Target, a DUF4238 domain-containing protein from Bacillales: MEKRNNHYIPQFYLKGFLDQRVIPPREASVWVYDKHQGVLKQRGIHKVASLKGFYDLKLVTGEITTVIEDYFSKYIETPSSVILKKIINQIPINDDERIEFSYFIYFTLARVPNFLNYMSWFYKNSDKLNLNPKSYNNTRKLVEENHLPDGLTTLETMIEMSKIFVPKIYDMSWQFHIAPQNKYFLTSDNPVILNDPNSKKVYPSFSGWNNPNIHLTFPLDSTMCLRATWGNKRKTYVKASPRFIRAINFRTSFFSTRYIFSPRPIESPSLDGHFIYNKI

Starting design, a 71-residue minibinder: MTKREKLEEQLALLEEAKDEVQEMIAELEKDDDDDDDDDDKKKDIILLFLDILLYMIFAAKVMIKRKLKKL

Predicted complex (target, then binder):
């Protein structure tokens, strides 16, 4: 049975990572590295949809659904594409646009866990982790008694959780880092990352928010990366240092689930690295 | 107990569980001075478990709220 990518990344966003040096009549394309096959290929944006499992979301029941993708396409993509263009052009956004872009960041960060795989891995490893079964036993029982959610329940669950996490993203200080000429950001199938640069810790989607040192990073296109933090920032737009660009591109590549997208051919052994929790 | 009362009790227990899981996550986030690599790897795995559990608590709450609306 083929594995599927559990993230949804919209095509309007991937268009920001095209290799614009392609000479007509060839269509502009993106460099796609498949970490599972170890293969780098140049693809037109419309052919990205043919990548195995890239747009399909596998439910915790094992079903494949388009409900979450359809919601995202109808209610989040269109306003987010307009707001992204404003940000890239350094046009100020209002509070409503900041709210909408916070939802885009959240839904890009949030994952629907493959519950069956995680439950199996959890039972295999819980003794090794020295977890206190009493502290979660009643919760686990209640979760199991209420069955695995369907596609509409999964979407409603993500929406309910957004009420906690979208305000946190909105309340962070947003700073946009602009790549100098001849430098670029790449992206992946998992482009929003919460990390602590001091401890080097990277957090899952729903933890890390109480760490005052956390950075939320999100490559917006090949020229610009968002960094959100809990402190106040003096400047909304700054020049990205070479060190910052290298750190973002390494982190984005390493924590990708399968696919890395770049405006240039990529040559690095770090592209074969895998974050262990992407394989669960 | 009525069916509605049982469902409302389950929802209250899930709300308490949500708070407990969020506290466990917050506790694991406090220790930035720990430079033991093995402890950091255990904490990362525990955080992933708590992430999954938090999601499933919200999913159970959504399903129970639907059952209550049908009553």
């Amino acid at each position: 049975m083929e594995k599927r990518n559990n993230h949804y990344i919209p095509q309007f966003y991937l268009k920001g990572f095209l290799d614009q040096r392609v000479i007509p009549p060839r269509e502009a394309s993106v460099w796609v590295y498949d970490k599972h096959q170890g293969v780098l290929k140049q693809r037109g944006i419309h052919k990205v949809a043919s990548l195995k499992g890239f747009y399909d979301l596998k439910l915790v029941t094992g079903e494949i659904t388009t409900v979450i993708e359809d919601y995202f396409s109808k209610y989040i993509e269109t306003p987010s594409s307009v707001i992204l263009k404003k940000i890239i052009n350094q046009i100020p956004i209002n509070d409503d646009e900041r709210i909408e872009f916070s939802y885009f960041i959240y839904f890009t960060l949030a994952r629907v866990p493959n519950f069956l795989n995680y439950m199996s891995w959890f039972y295999k490893n819980s003794d090794k982790l020295n977890l206190n079964p009493k502290s979660y036993n009643n919760t686990r029982k209640l979760v199991e008694e209420n069955h695995l959610p369907d596609g509409l329940t999964t979407l409603e669950t993500m929406i309910e959780m957004s009420k906690i996490f979208v305000p946190k993203i909105y309340d962070m200080s947003w700073q946009f880092h602009i790549a100098p000429q001849n430098k670029y950001f790449l992206t992946s199938d998992n482009p929003v990352i919460l990390n602590d640069p001091n401890s080097k810790k990277v957090y899952p989607s729903f933890s890390g928010w109480n760490n005052p040192n956390i950075h939320l990073t999100f490559p917006l296109d090949s020229t610009m990366c968002l960094r959100a933090t809990w402190g106040n920032k003096r400047k909304t737009y700054v020049k990205a240092s070479p060190r910052f660009i290298r750190a973002i591109n390494f982190r984005t590549s390493f924590f990708s689930t399968r696919y890395i997208f770049s405006p240039r051919p990529i040559e690095s052994p770090s592209l074969d690295g895998h974050f262990i929790y992407n394989k669960i | 107990m009525t069916k509605r009362e049982k469902l409302e009790e389950q929802l209250a227990l899930l709300e308490e569980a949500k708070d407990e899981v969020q506290e466990m996550i917050a506790e694991l986030e406090k220790d930035d001075d720990d430079d033991d690599d093995d402890d950091d790897k255990k904490k990362d795995i525990i955080l992933l478990f708590l992430d999954i559990l938090l999601y499933m608590i919200f999913a159970a709450k959504v399903m129970i709220k639907r059952k209550l609306k049908k009553l």

The binder is two helices joined by an acidic loop. Its second helix makes most of the contacts, lying across hydrophobic target residues such as Phe115, Phe122 and Met161 and reaching the target loop from Tyr203 to Asn210. Its first helix touches that loop too, along with the target helix bearing Thr139 and Leu142. All structures and effects on binding described here come from a computer model's assessment of the interface, not from experiment.

## Step 1: position 49

With p.Phe49Trp, predicted affinity stays about the same. The larger ring meets the same target residues as phenylalanine: Trp121, Phe122, Leu129 and Leu131. This patch appears to accept either aromatic without rewarding extra bulk, and the binder keeps Phe49.

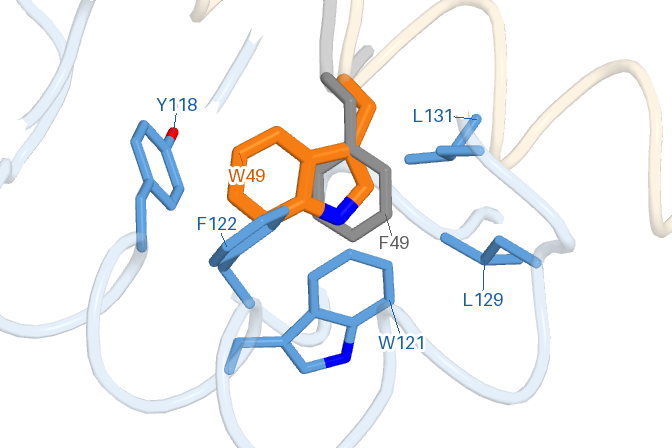
The p.Phe49Trp substitution beside target Trp121, Phe122, Leu129 and Leu131, with the old side chain gray, the new one orange and target residues blue. Here and below, any dashes link polar atoms that lie close in one sampled model; the text counts only contacts that most of the models share.

## Step 2: position 44

The substitution p.Asp44Phe makes the modelled interaction stronger. Near the start of the binder's second helix, aspartate touched only target Tyr277. Phenylalanine keeps that contact and adds target Val202, Tyr203, Pro204 and Phe275. A ring probably suits this largely nonpolar cluster better than a carboxylate, which is costly to shield from water. This becomes the best design so far.

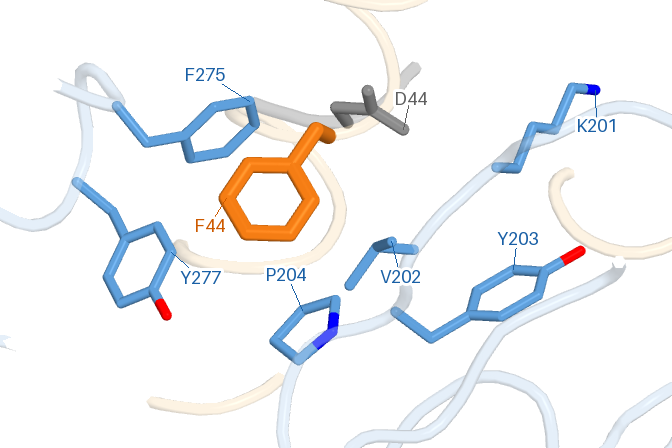
The p.Asp44Phe substitution among target Val202, Tyr203, Pro204, Phe275 and Tyr277.

## Step 3: positions 17, 55 and 58

Combining p.Ala17Leu, p.Tyr55Arg and p.Phe58Trp gives a far poorer predicted binder. Binder Tyr55 lay against target Phe115, Thr157 and Met161. Arginine gives up the latter two and hydrogen-bonds to target Ser205 and the Ala110 backbone. Binder Trp58 loses contact with target Glu160, while Leu17 extends to target Ser135 and Asn138.

Placing a charge in hydrophobic surroundings at position 55 is a plausible cause, though the three effects cannot be separated. None is kept.

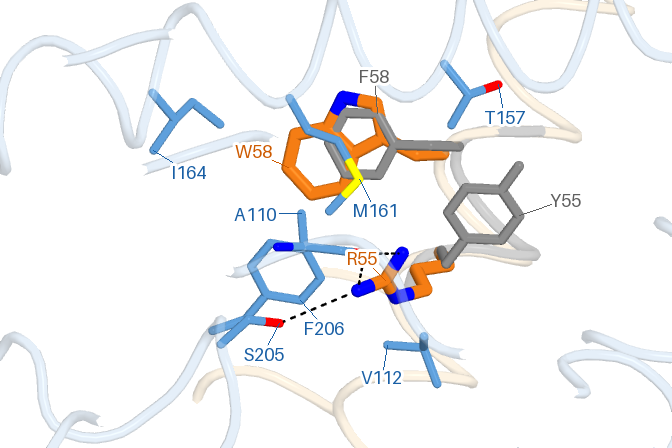
The p.Tyr55Arg and p.Phe58Trp substitutions with target Ala110, Thr157, Met161, Ile164 and Ser205.

## Step 4: positions 29, 46 and 57

Predicted affinity decreases sharply with p.Glu29Arg, p.Ile46Phe and p.Ile57Met, and the set is dropped. The model cannot place this variant reliably, so only the old contacts offer clues. Binder Glu29 hydrogen-bonded to the backbone of target Gly208, Trp209 and Asn210, and arginine cannot replace a carboxylate as an acceptor for backbone NH groups. The changes at binder positions 46 and 57, beside target Leu131 and Thr139 respectively, may also contribute.

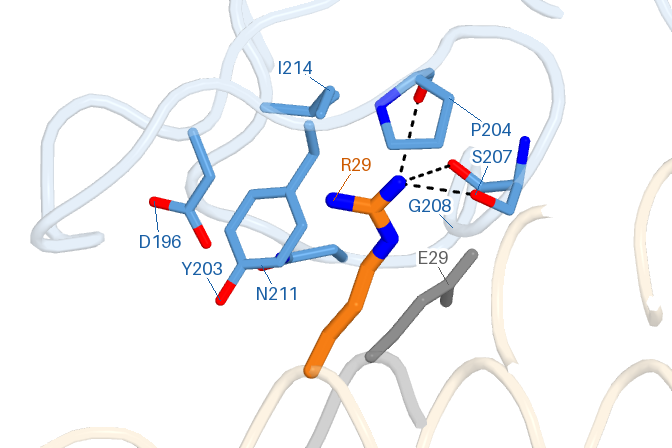
The p.Glu29Arg substitution near target Ser207, Gly208 and Asn211.

## Step 5: positions 13, 29 and 41

The modelled interaction gets stronger with p.Leu13Ile, p.Glu29Asp and p.Lys41Asp. Binder Asp29 preserves the glutamate's hydrogen bonds to the target loop, and binder Ala26 and Lys30 now touch target Asn210. The shorter acid may let the helix sit closer there.

Binder position 13 trades a marginal contact with target Leu142 for packing against Asn138, while position 41 has no lasting contact in either form. Credit belongs to the set, and all three enter the best design so far.

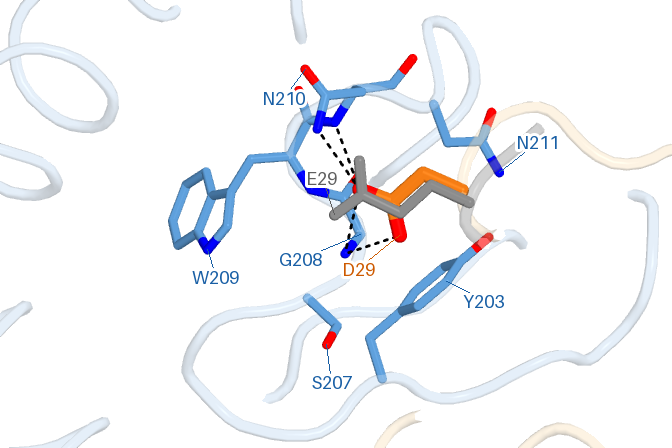
The p.Glu29Asp substitution at target Gly208, Trp209 and Asn210.

## Step 6: positions 30, 33 and 47

With p.Lys30Gln, p.Asp33Leu and p.Leu47Val, the modelled interaction gets much weaker. Each removes something: binder position 30 leaves target Asn210, and position 33 loses a salt bridge to target Lys201. Binder Leu47 covered target Tyr203, Pro204 and Ser207, whereas the shorter valine only grazes Ser207.

Binder Phe44 also loses target Val202, Pro204 and Tyr277, suggesting that this whole end of the interface is disturbed. The substitutions are discarded.

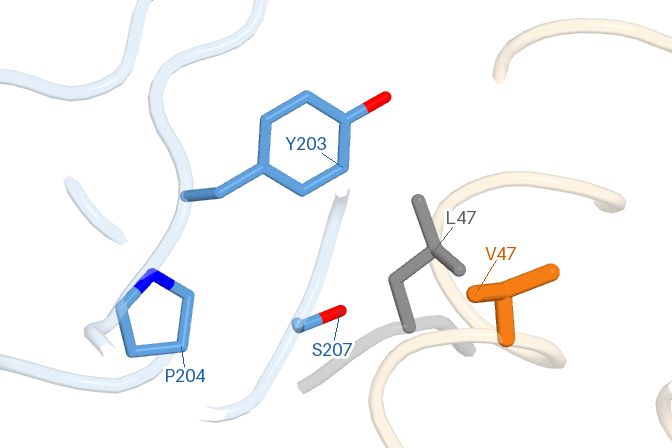
The p.Leu47Val substitution beside target Tyr203, Pro204 and Ser207.

## Step 7: position 59

On its own, p.Ala59Val yields a much poorer predicted binder, with no dependable binding arrangement. Binder Ala59 made only light contact with target Thr153 and Thr157, but that need not mean there is spare room. Valine's branched side chain may crowd the target, and it also favors a helix less than alanine does. Ala59 stays.

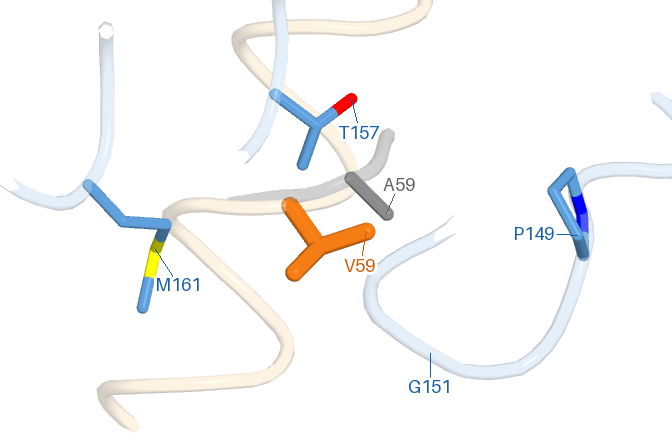
The p.Ala59Val substitution near target Pro149, Gly151, Thr157 and Met161.

## Step 8: position 52

Predicted affinity is essentially unchanged by p.Ile52Phe. Isoleucine packed against target Tyr118 and Trp121; phenylalanine keeps Tyr118 and exchanges Trp121 for Pro113, Phe115 and Met119. Elsewhere, binder Lys30 and Phe49 lose contact with target Asn210 and Trp121, respectively. The ring seems to redistribute packing without improving it, so Ile52 remains.

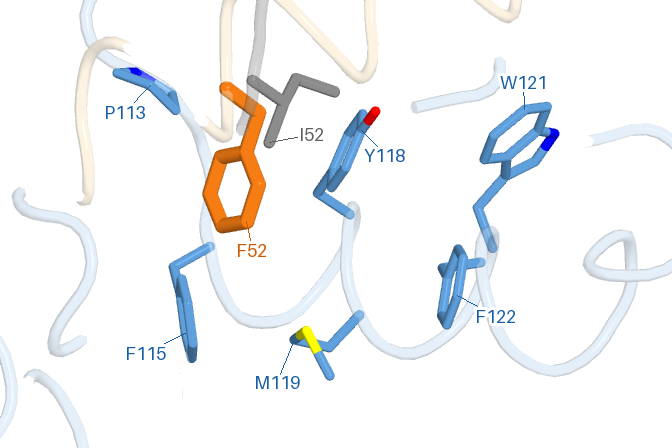
The p.Ile52Phe substitution among target Pro113, Phe115, Tyr118, Met119 and Trp121.

## Step 9: positions 20, 47 and 62

Together, p.Glu20Gln, p.Leu47Val and p.Val62Asn decrease predicted affinity and are not retained. Binder position 20 loses its hydrogen bond to target Ser135, and Val47 holds on to target Pro204 alone. Binder Asn62 replaces packing against target Glu156 with hydrogen bonds to Thr157 and Glu160, which may do little more than replace bonds to water.

Both variants carrying Val47 fare worse, hinting that leucine's reach matters, although neither isolates it.

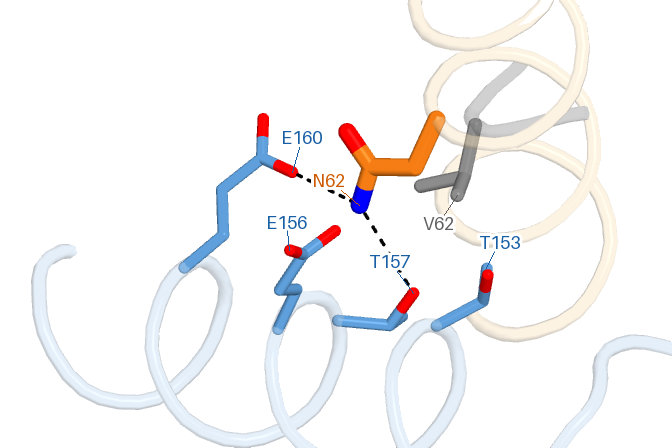
The p.Val62Asn substitution near target Glu156, Thr157 and Glu160.

## Step 10: position 20

The modelled interaction holds roughly steady with p.Glu20Val. Valine drops the hydrogen bond to target Ser135 and forms no stable contact in its place. That bond therefore seems dispensable, making its loss an unlikely explanation for step 9. With nothing gained, the binder keeps Glu20.

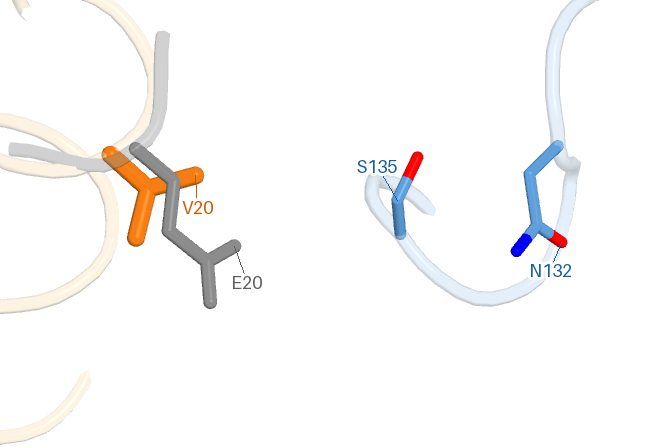
The p.Glu20Val substitution beside target Asn132 and Ser135.

## Step 11: positions 26, 44 and 66

The set p.Ala26Pro, p.Phe44Ala and p.Arg66Asn greatly decreases predicted affinity, leaving the binder's placement uncertain. Proline may distort the first helix where it meets target Asn210. Alanine removes the ring that filled the cluster around target Pro204 and Tyr277. Asparagine cannot reproduce binder Arg66's salt bridge to target Glu156, and may not reach its hydrogen-bond partner, Thr153. Any of these could be responsible, and none goes forward.

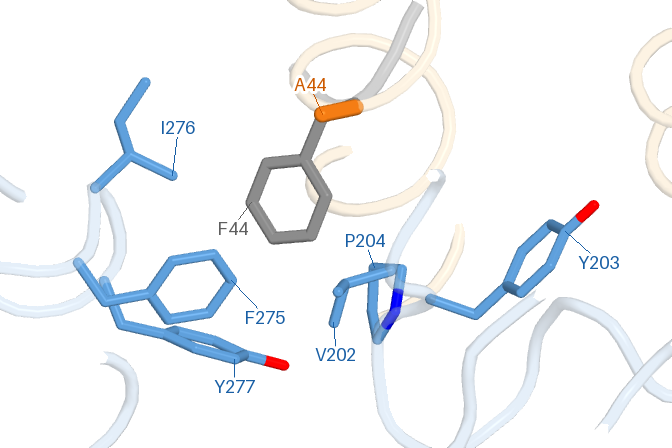
The p.Phe44Ala substitution, laid onto the earlier design's pose, with target Val202, Tyr203, Pro204, Phe275, Ile276 and Tyr277.

## Step 12: positions 14, 51 and 53

Introducing p.Leu14Tyr, p.Asp51Ser and p.Leu53Met gives an about equally good predicted binder. Binder Asp51 hydrogen-bonded to the backbone of target Ser205, Phe206 and Ser207; serine merely touches Phe206. Binder Met53 keeps target Thr139 but loses Phe122.

Meanwhile, binder Tyr14 stays against target Leu142 and adds hydrogen bonds to its backbone and to target Asn146. Gains may offset losses, or the Asp51 network may matter less than it appears to. The best design so far is unchanged.

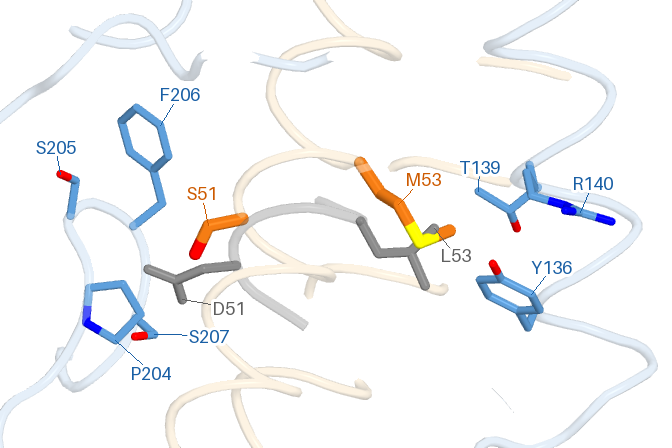
The p.Asp51Ser and p.Leu53Met substitutions with target Tyr136, Thr139, Ser205, Phe206 and Ser207.

## Step 13: positions 30, 55 and 57

Predicted affinity increases with p.Lys30Leu, p.Tyr55Phe and p.Ile57Val. Binder Phe55 retains the tyrosine's contacts with target Phe115, Thr157 and Met161 and adds Met119 and Thr154. Removing the hydroxyl may let the ring settle into this mostly nonpolar pocket, consistent with the poor showing of the arginine variant.

Binder Val57 still meets target Thr139, and Leu30 only brushes target Asn210 and Pro212, where lysine had packed against Asn210. Position 55 is the likeliest contributor, but it is not tested alone. All three join the best design so far.

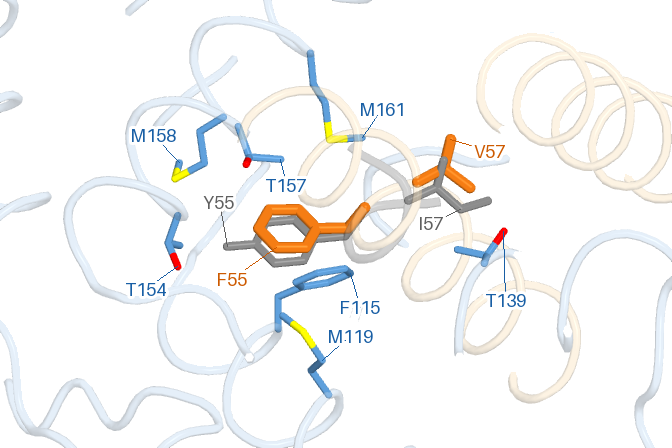
The p.Tyr55Phe and p.Ile57Val substitutions with target Phe115, Met119, Thr139, Thr154, Thr157 and Met161.

## Step 14: position 63

The substitution p.Met63Val makes little difference to the modelled interaction. Methionine touched target Asn146 and Thr153, while valine reaches only Asn146. The longer side chain apparently adds little at this polar edge, and Met63 is left in place.

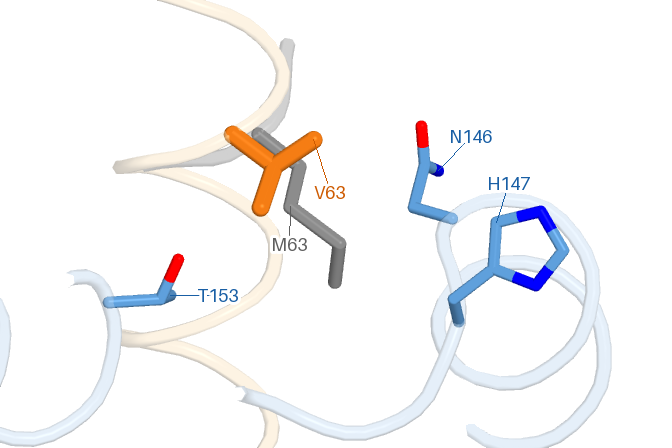
The p.Met63Val substitution near target Asn146, His147 and Thr153.

## What this target wants

The best design overall comes from step 13 and is a far better predicted binder than the start, with a confidently modelled interface. It carries p.Leu13Ile, p.Glu29Asp, p.Lys30Leu, p.Lys41Asp, p.Asp44Phe, p.Tyr55Phe and p.Ile57Val.

Final design: MTKREKLEEQLAILEEAKDEVQEMIAELDLDDDDDDDDDDDKKFIILLFLDILLFMVFAAKVMIKRKLKKL

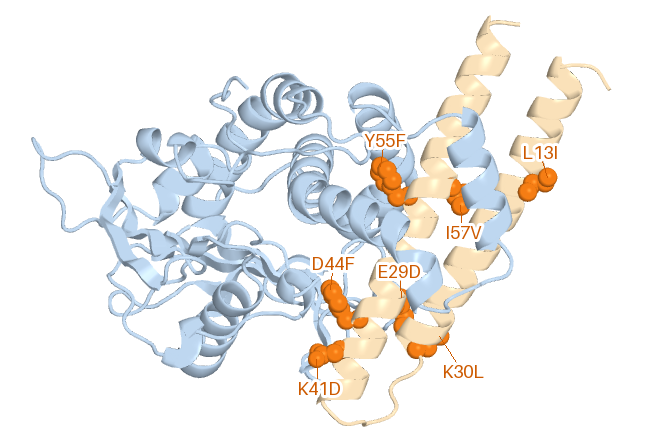
The final complex, with the target pale blue, the binder pale orange and side chains that differ from the start as orange spheres.

The predictions favor a hydrophobic face along the binder's second helix. The clearest evidence supports phenylalanine at position 44, against target Val202 to Pro204 and Phe275 to Tyr277, and small alanine at 59. Variants with several substitutions point, less firmly, to phenylalanine at 55 and leucine at 47. Binder Leu48, Phe49, Ile52 and Phe58 extend this face, with no predicted benefit from larger side chains at 49 or 52.

Around that core, the favored designs keep an acid at binder position 29 for the backbone of target Gly208 to Asn210, and Arg66 opposite target Glu156. Binder Asp51 also bonds to target backbone, though it may be replaceable, and positions 20 and 63 tolerate valine. The predictions argue against valine at binder position 59 and, more tentatively, against positive charge at 29 or 55, shorter side chains at 44 or 47, and proline within the first helix.